Mutating a minibinder against Immunity protein 8

The target is Immunity protein 8 from the Rhizobium/Agrobacterium group.

Target sequence: MRAEIKSYSMVGGELANYWPDDPTDFCVGMDVTVGVIGGEGGDIFSFEVCSPKWFHKNRVDKPTFARHVLFVNEYDEAAIKLAVQQLVNSVFGETWDEIATTLARYMFWEFEDYDVSSPSA

Starting binder sequence: SRLLTFEEVKARLRQNVKEAIENDLGYMNVILALREVMRRSGPLTKEQQEALKALLKKLRDEYYEAMRKKMEERRQ

This is the structural model for those sequences.
Amino acid sequence: MRAEIKSYSMVGGELANYWPDDPTDFCVGMDVTVGVIGGEGGDIFSFEVCSPKWFHKNRVDKPTFARHVLFVNEYDEAAIKLAVQQLVNSVFGETWDEIATTLARYMFWEFEDYDVSSPSA
Amino acid sequence: SRLLTFEEVKARLRQNVKEAIENDLGYMNVILALREVMRRSGPLTKEQQEALKALLKKLRDEYYEAMRKKMEERRQ
Repeated sequence: MRAEIKSYSMVGGELANYWPDDPTDFCVGMDVTVGVIGGEGGDIFSFEVCSPKWFHKNRVDKPTFARHVLFVNEYDEAAIKLAVQQLVNSVFGETWDEIATTLARYMFWEFEDYDVSSPSA
Repeated sequence: SRLLTFEEVKARLRQNVKEAIENDLGYMNVILALREVMRRSGPLTKEQQEALKALLKKLRDEYYEAMRKKMEERRQ
């Protein structure tokens, strides 16, 4: 089973309309819809695209784990999309949940941790 | 603290999305808030789990439509 990107979106608008004031000092939330190749729709995976300069100033005032961050030195929509496409192309599994669980190592999967075990007794 | 019932989980999902729209929060913040609600949930049947996924998909559509409208209003 293989995955494909269905669409991109951003908080407060479309990706095509976003430009940071300073392309070397920014952080923006980005969402990607990923689903099975040839299927309808998909699940949303959310992450931040940050320059290292912004992240240093705004997030690292103490020891900090970072997950779900795509670092770029300078904002470049095409390069960002290429990096996400390469990640999505690198995963496969027998089920969607296997693929989505692998992607969840890099981006916030909207349904991560939804599968709570139901008691059988 | 006590675990949330299925009806309480649904109510909190709706409230978190409403607050995210009101406060211009990104979908990442919605995901994190909802994950916290799910962590506090009591046991759910398979049917209840499927219902929550369906509810979330509906709420995410409402979220994106609402945020799109707010952005359009600010361009005027």

All structures and binding outcomes here are computed predictions, and none comes from an experiment.

1. Problem: The starting binder is the first baseline. What does Q49V, in its third helix, do to predicted binding? Solution: The mutant is expected to be a much stronger binder and becomes the baseline. Gln49 only grazes the target's Tyr114, Asp115 and Val116, whereas Val49 rests against Tyr114. Binder Ile31 also gains contact with target Trp109. A compact nonpolar side chain probably suits the tyrosine ring better than a flexible amide does.

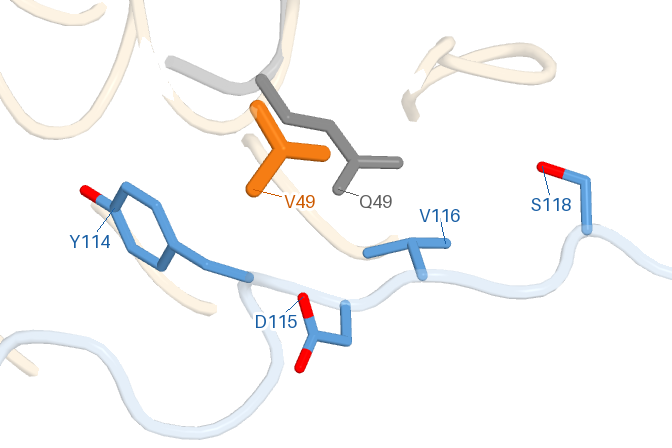
Q49V near target Tyr114, Asp115 and Val116, with the old side chain gray, the new one orange and target residues blue. In every panel, a dashed line is a polar contact in that particular model; the text follows the consensus of the predictions, so the two can differ.

2. Problem: How does M71I, late in helix 3, compare with the baseline? Solution: Predicted binding is about the same, so Met71 stays. Methionine brushes target Val11, while isoleucine sits against neighboring Gly12. Trading one small nonpolar contact for another on this loop seems to matter little.

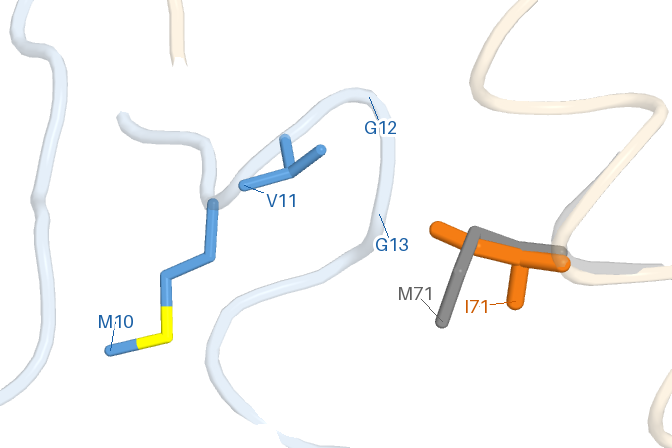
M71I beside target Met10, Val11, Gly12 and Gly13.

3. Problem: R68K exchanges one positive side chain for another in helix 3. What follows? Solution: The mutant is level with the baseline by the score and is not kept. Arg68 only skims target Gly12, and lysine finds no stable partner, so there is apparently little to lose.

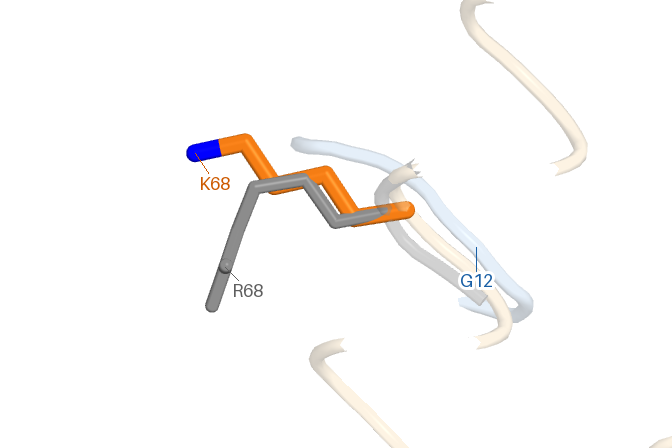
R68K with target Gly12.

4. Problem: What happens when Y64M replaces a ring in helix 3 with a flexible chain? Solution: Predicted binding is weaker, and Tyr64 remains. Tyrosine hydrogen-bonds to target Asp31 and lies against target Ile44. Methionine makes only glancing contact with these and with target Ser9. A broad, rigid ring probably covers this strand surface better.

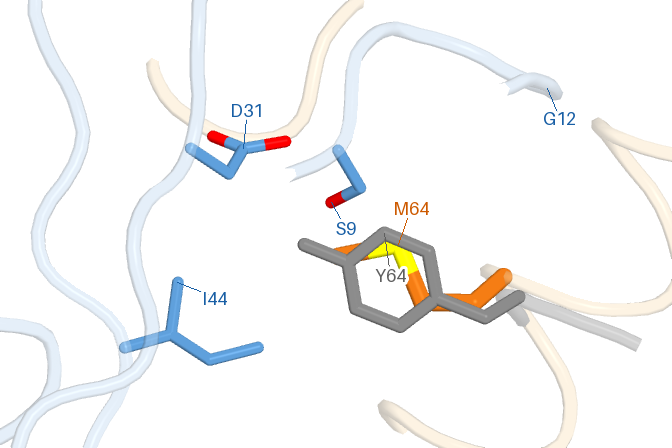
Y64M among target Ser9, Gly12, Asp31 and Ile44.

5. Problem: I31M/Y64H alters helices 2 and 3 together. How does it fare? Solution: It is far inferior by the score, and neither mutation is kept. Binder Met31 retains isoleucine's contacts with target Phe108 and Glu110 but exchanges Trp109 for Ser46. His64 loses the hydrogen bond to target Asp31 and most of the contact with target Ile44. Binder Met28 also loses its backbone hydrogen bond to target Ser46, although binder Arg35 gains contact with Phe108. Either mutation, or both, could be responsible.

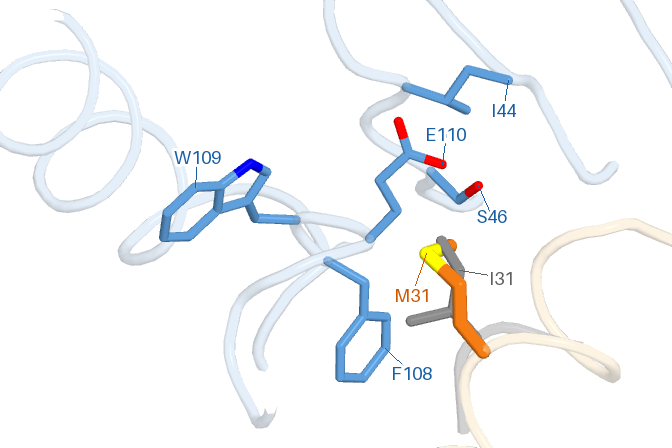
I31M with target Ser46, Phe108, Trp109 and Glu110.

6. Problem: What is the effect of S41L, in the loop between helices 2 and 3? Solution: The mutant is expected to be a weaker binder and is set aside. Ser41 makes a backbone hydrogen bond to target Ser118, while leucine holds no lasting contact. Binder Ile31 also loses touch with target Trp109. The larger side chain may change how the loop presents its backbone.

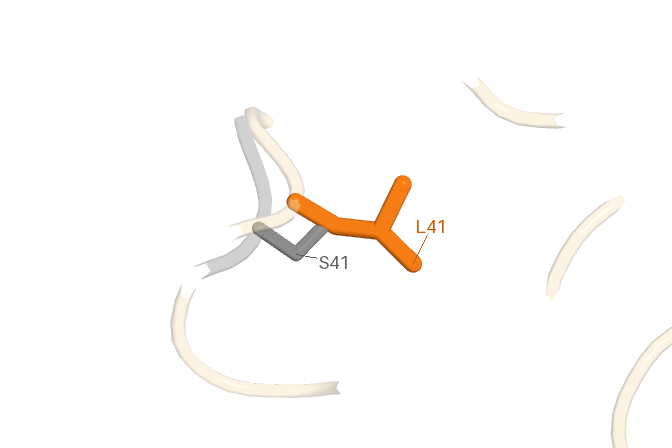
S41L, with no target residue near enough to be drawn.

7. Problem: R35N puts a short, neutral amide in helix 2. How does predicted binding respond? Solution: Predicted binding is stronger, and R35N joins Q49V in the baseline. Arg35 lies against target Glu112 and forms a salt bridge with it, whereas Asn35 contacts target Asp113. The binder's Met38 and Arg39 now reach Asp113 too, and its Val49 reaches target Val116. The shorter residue may let this target loop settle closer, outweighing the loss of both that salt bridge and one between binder Lys57 and target Asp43.

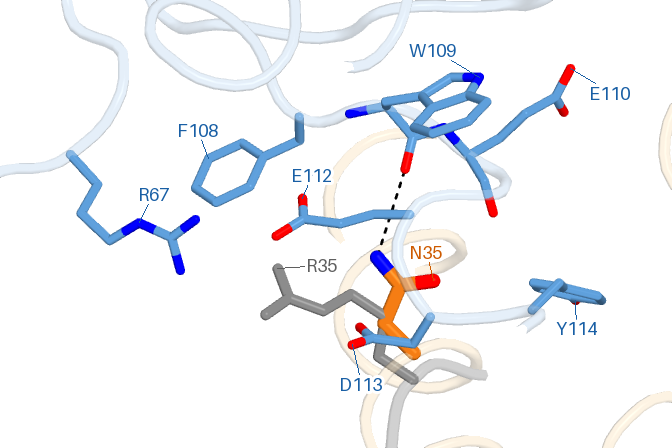
R35N beside target residues including Glu110, Glu112, Asp113 and Tyr114.

8. Problem: What does R68K do with Asn35 in place? Solution: Predicted binding is again essentially unchanged, and Arg68 stays. Both side chains merely brush target Gly12, consistent with a position at the rim of the interface.

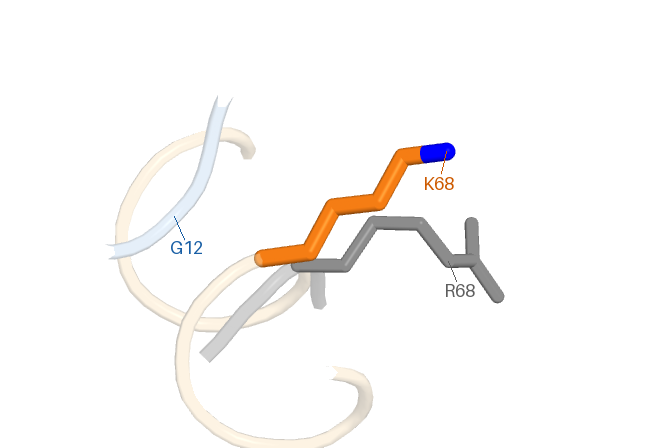
R68K next to target Gly12.

9. Problem: I31Y introduces an aromatic ring into helix 2. What is the result? Solution: The mutant is expected to be a much weaker binder and is dropped. Binder Ile31 nestles against target Phe108 and Glu110, but with tyrosine the binder cannot be placed reliably on the target. The ring may be too large for the site, though there are no dependable new contacts to confirm this.

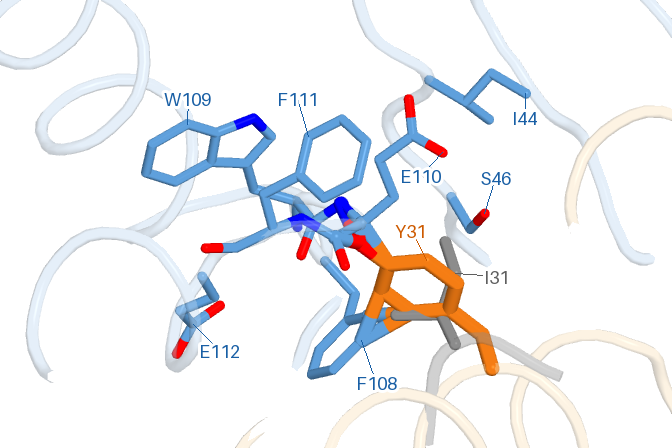
I31Y with target residues including Ile44, Ser46, Phe108 and Glu110.

10. Problem: How does L56V/K57R, at adjacent positions in helix 3, compare? Solution: It is superior by the score, and both mutations enter the baseline. Leu56 contacts target Phe111, while Val56 contacts both Phe111 and Tyr114. Binder residue 57 leans on Phe111 as either lysine or arginine. The added nonpolar contact with Tyr114 may help, but neither mutation is tested alone, so the credit belongs to the pair.

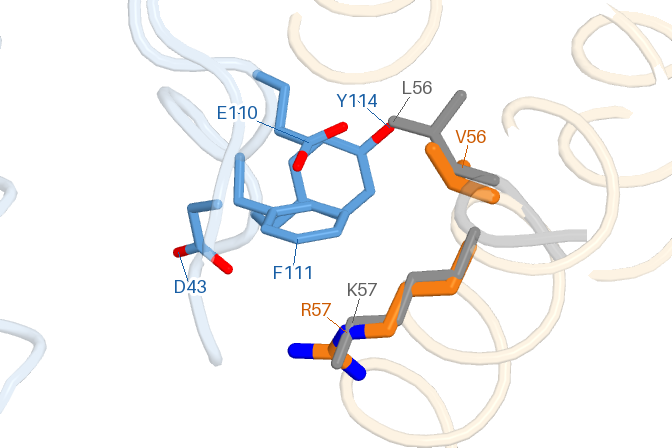
L56V/K57R near target Asp43, Glu110, Phe111 and Tyr114.

11. Problem: What comes of placing a positive charge in helix 2 with I31K? Solution: Predicted binding is much weaker, so Ile31 stays. Lysine preserves the contacts with target Phe108 and Glu110 and adds hydrogen bonds to target Ser46 and the Phe108 backbone. However, binder Met28 loses contact with target Ser46 and Glu48, and binder Glu50 approaches the similarly charged target Asp97. Binder Asn35 trades its hydrogen bond to the Glu110 backbone for one to target Asp113. The new bonds probably cannot repay the cost of burying a charge and disturbing nearby packing.

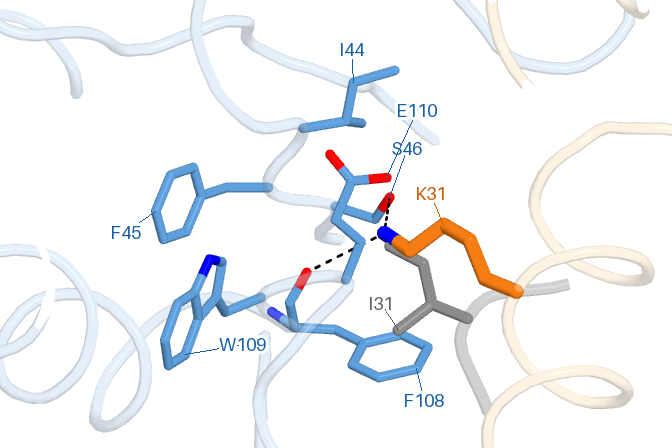
I31K among target Ser46, Phe108, Trp109 and Glu110.

12. Problem: M38Q/L44H makes helix 2 and the following loop more polar. How does it do? Solution: The mutant is inferior by the score and is not carried forward. Gln38 touches target Asp113 and Tyr114, as methionine does. Binder His44 keeps leucine's backbone-to-backbone hydrogen bond with target Ser117 and adds another bond to that residue. These contacts do not explain the decline or show which mutation causes it.

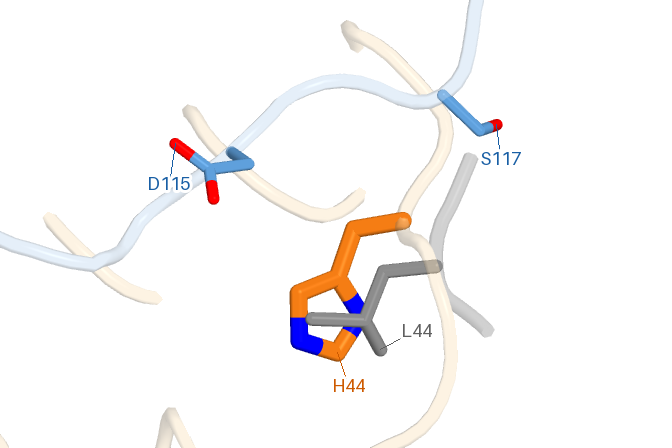
L44H beside target Asp115 and Ser117.

13. Problem: What does R60F, in the middle of helix 3, do? Solution: This mutant is expected to be a far weaker binder, and Arg60 is retained. Arginine hydrogen-bonds to the backbone of target Gly42, lies against target Ile44 and Glu110, and forms a salt bridge with Glu110. Phenylalanine scarcely reaches Glu110 and can supply neither polar interaction, which likely explains much of the loss. Binder Asn35 and Tyr64 also lose interactions, and new contacts elsewhere do not appear to compensate.

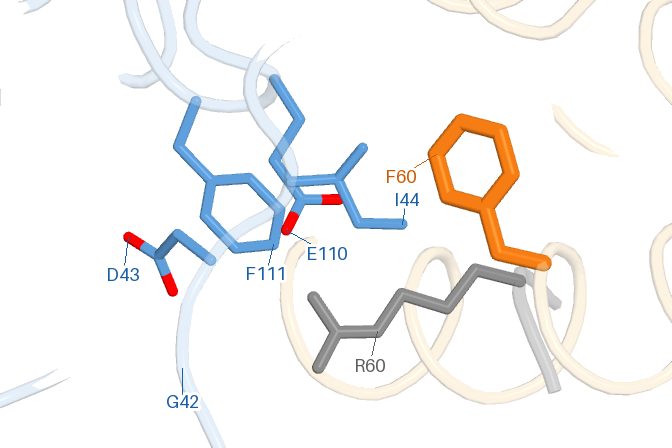
R60F with target Gly42, Asp43, Ile44, Glu110 and Phe111.

14. Problem: Y64F removes a hydroxyl group from helix 3. What is the outcome? Solution: Predicted binding is about equal, and the baseline keeps Tyr64. Phenylalanine gives up the hydrogen bond to target Asp31 but still rests on target Ile44, while binder Met71 loses contact with target Gly12. Set beside Y64M, this suggests that the ring's packing matters more than the hydrogen bond.

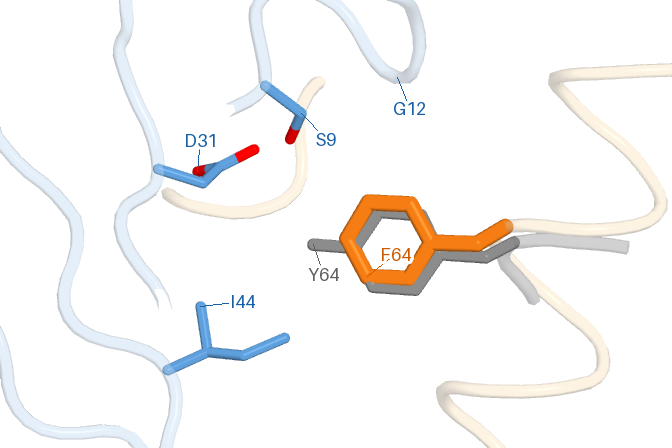
Y64F near target Ser9, Gly12, Asp31 and Ile44.

15. Problem: Y27A/L52F takes a ring from helix 2 and adds one to helix 3. Where does it rank? Solution: It is far inferior by the score and is discarded. Ala27 loses tyrosine's contact with target Ile44 and its hydrogen bond to target Glu110, while Phe52 meets target Tyr114 as leucine does. The binder shifts, and its Met28 leaves target Ser46, Glu48 and Phe108. Target Asp97 gains a salt bridge with binder Lys53 but also a like-charged neighbor in binder Glu50. Losing Tyr27 is a plausible cause, though the mutations are not tested separately.

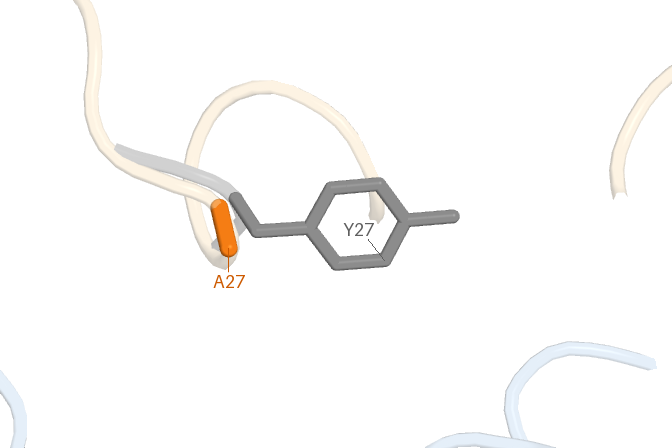
Y27A with the old binder overlaid on the new pose and no target residue close enough to draw.

16. Problem: M38L swaps one nonpolar residue for another in helix 2. What happens? Solution: Predicted binding is much weaker, so Met38 stays. Methionine spans target Asp113 and Tyr114, but leucine reaches only Tyr114. Binder Leu34 gains contact with Tyr114, yet binder Arg39 loses its packing against Asp113, and binder Asn35 loses its bond to the backbone of target Glu110. Methionine's long, unbranched, nonpolar chain may fit this loop particularly well.

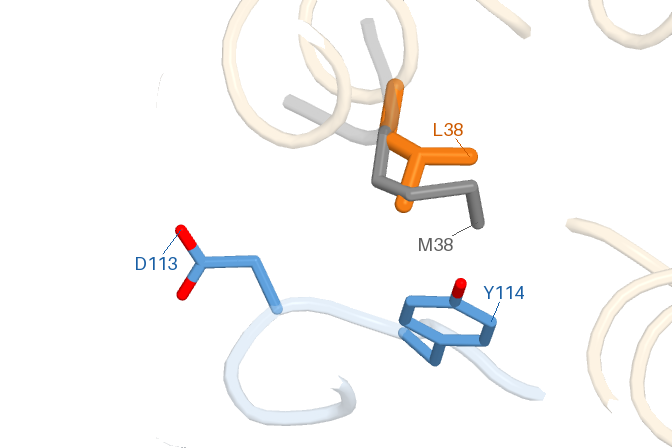
M38L beside target Asp113 and Tyr114.

17. Problem: How does the binder fare with L34K, which adds a positive charge to helix 2? Solution: It is expected to be a much weaker binder, and Leu34 remains. Leucine lightly touches target Tyr114. Lysine forms a salt bridge with target Glu110, while binder Asn35 loses its hydrogen bond to that residue's backbone. Glu110 already pairs with binder Arg60, so another charge may gain too little to offset shedding its surrounding water.

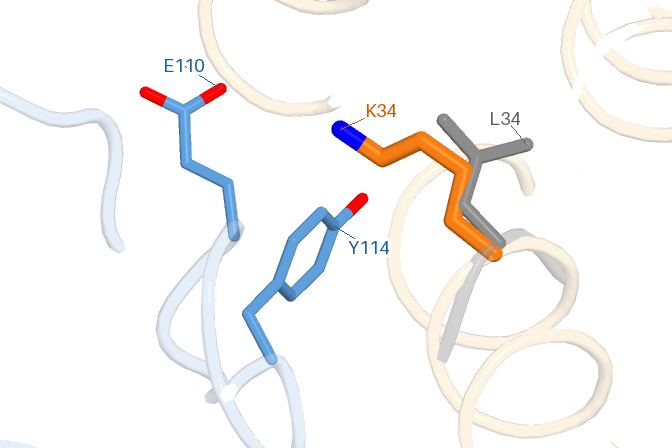
L34K with target Glu110 and Tyr114.

18. Problem: What does T45F, in the loop before helix 3, change? Solution: The mutant roughly ties with the baseline by the score and is not adopted. Thr45 grazes target Val116, whereas phenylalanine lies against target Ser118. A small polar residue near the end of the target chain probably offers the ring little useful surface.

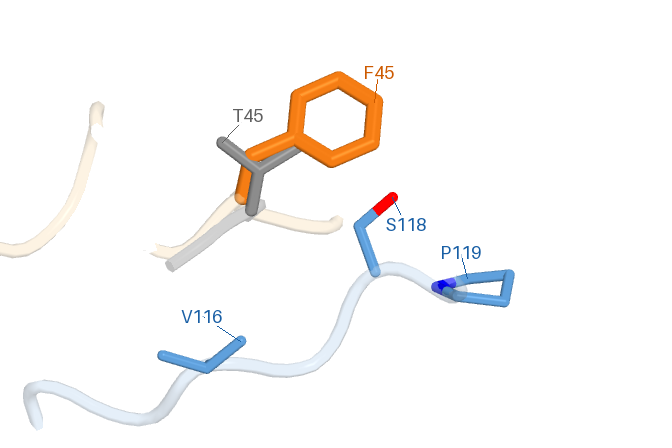
T45F near target Val116, Ser118 and Pro119.

19. Problem: D24K reverses a charge in the loop before helix 2. What is its effect? Solution: Predicted binding hardly moves, and Asp24 stays. Both residues make only faint contact with target Val11, so charge here seems to have little bearing on the interface.

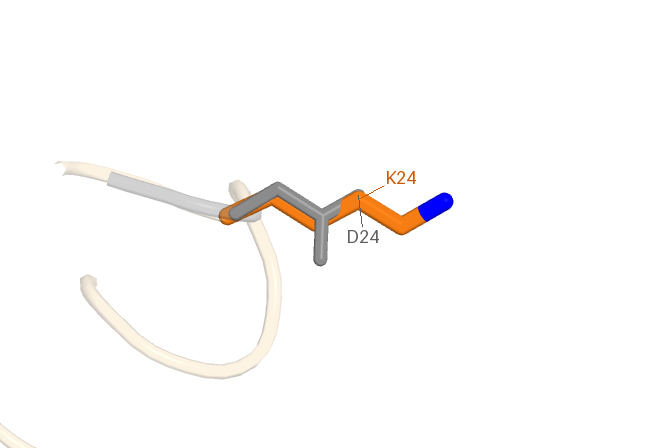
D24K, with no target residue within drawing range.

The best design overall carries R35N/Q49V/L56V/K57R. It is expected to be a much stronger binder than the starting design, and its interface is predicted with confidence.

Final binder sequence: SRLLTFEEVKARLRQNVKEAIENDLGYMNVILALNEVMRRSGPLTKEQVEALKALVRKLRDEYYEAMRKKMEERRQ

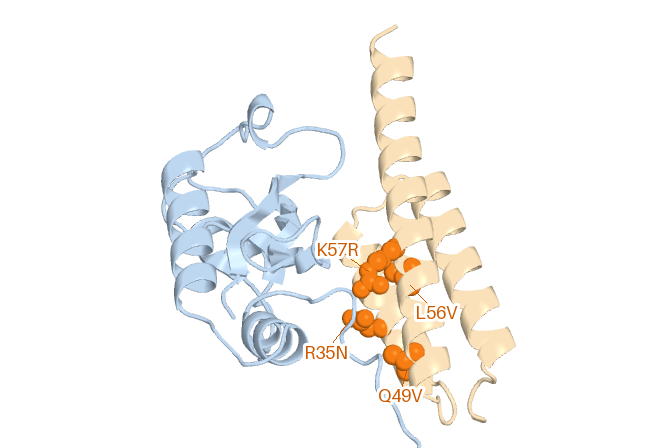
The whole final complex, with the target pale blue, the binder pale orange and the side chains that differ from the start as orange spheres.

The predictions favor a binder that fits closely along the target's loop from Phe108 to Ser118. Valine at binder position 49 suits target Tyr114 and Val116, and the binder's Val56 and Arg57 are favored as a pair against target Phe111, with Leu52 and Lys53 of the binder adding contact with Tyr114. In helix 2, a short amide is preferred to arginine at position 35, where Asn35 ends up hydrogen-bonded to the backbone of target Glu110 and Glu112. Nearby, the binder's flexible Met38 and positive Arg39 engage target Asp113.

Toward the target's strands, the predictions favor keeping the binder's nonpolar Ile31, its positive Arg60 opposite target Glu110, and a tyrosine or phenylalanine ring at position 64 over target Ile44. Binder Tyr27 and Met28 also appear to support this region, although neither is varied alone. Binder positions 24, 45, 68 and 71 tolerate the substitutions tried.

The predictions argue against tyrosine or lysine at binder position 31, lysine at 34, leucine at 38 or 41, phenylalanine at 60 and methionine at 64. On this target, they favor preserving the close fit of neighboring residues over adding a hydrogen bond or salt bridge that disturbs it.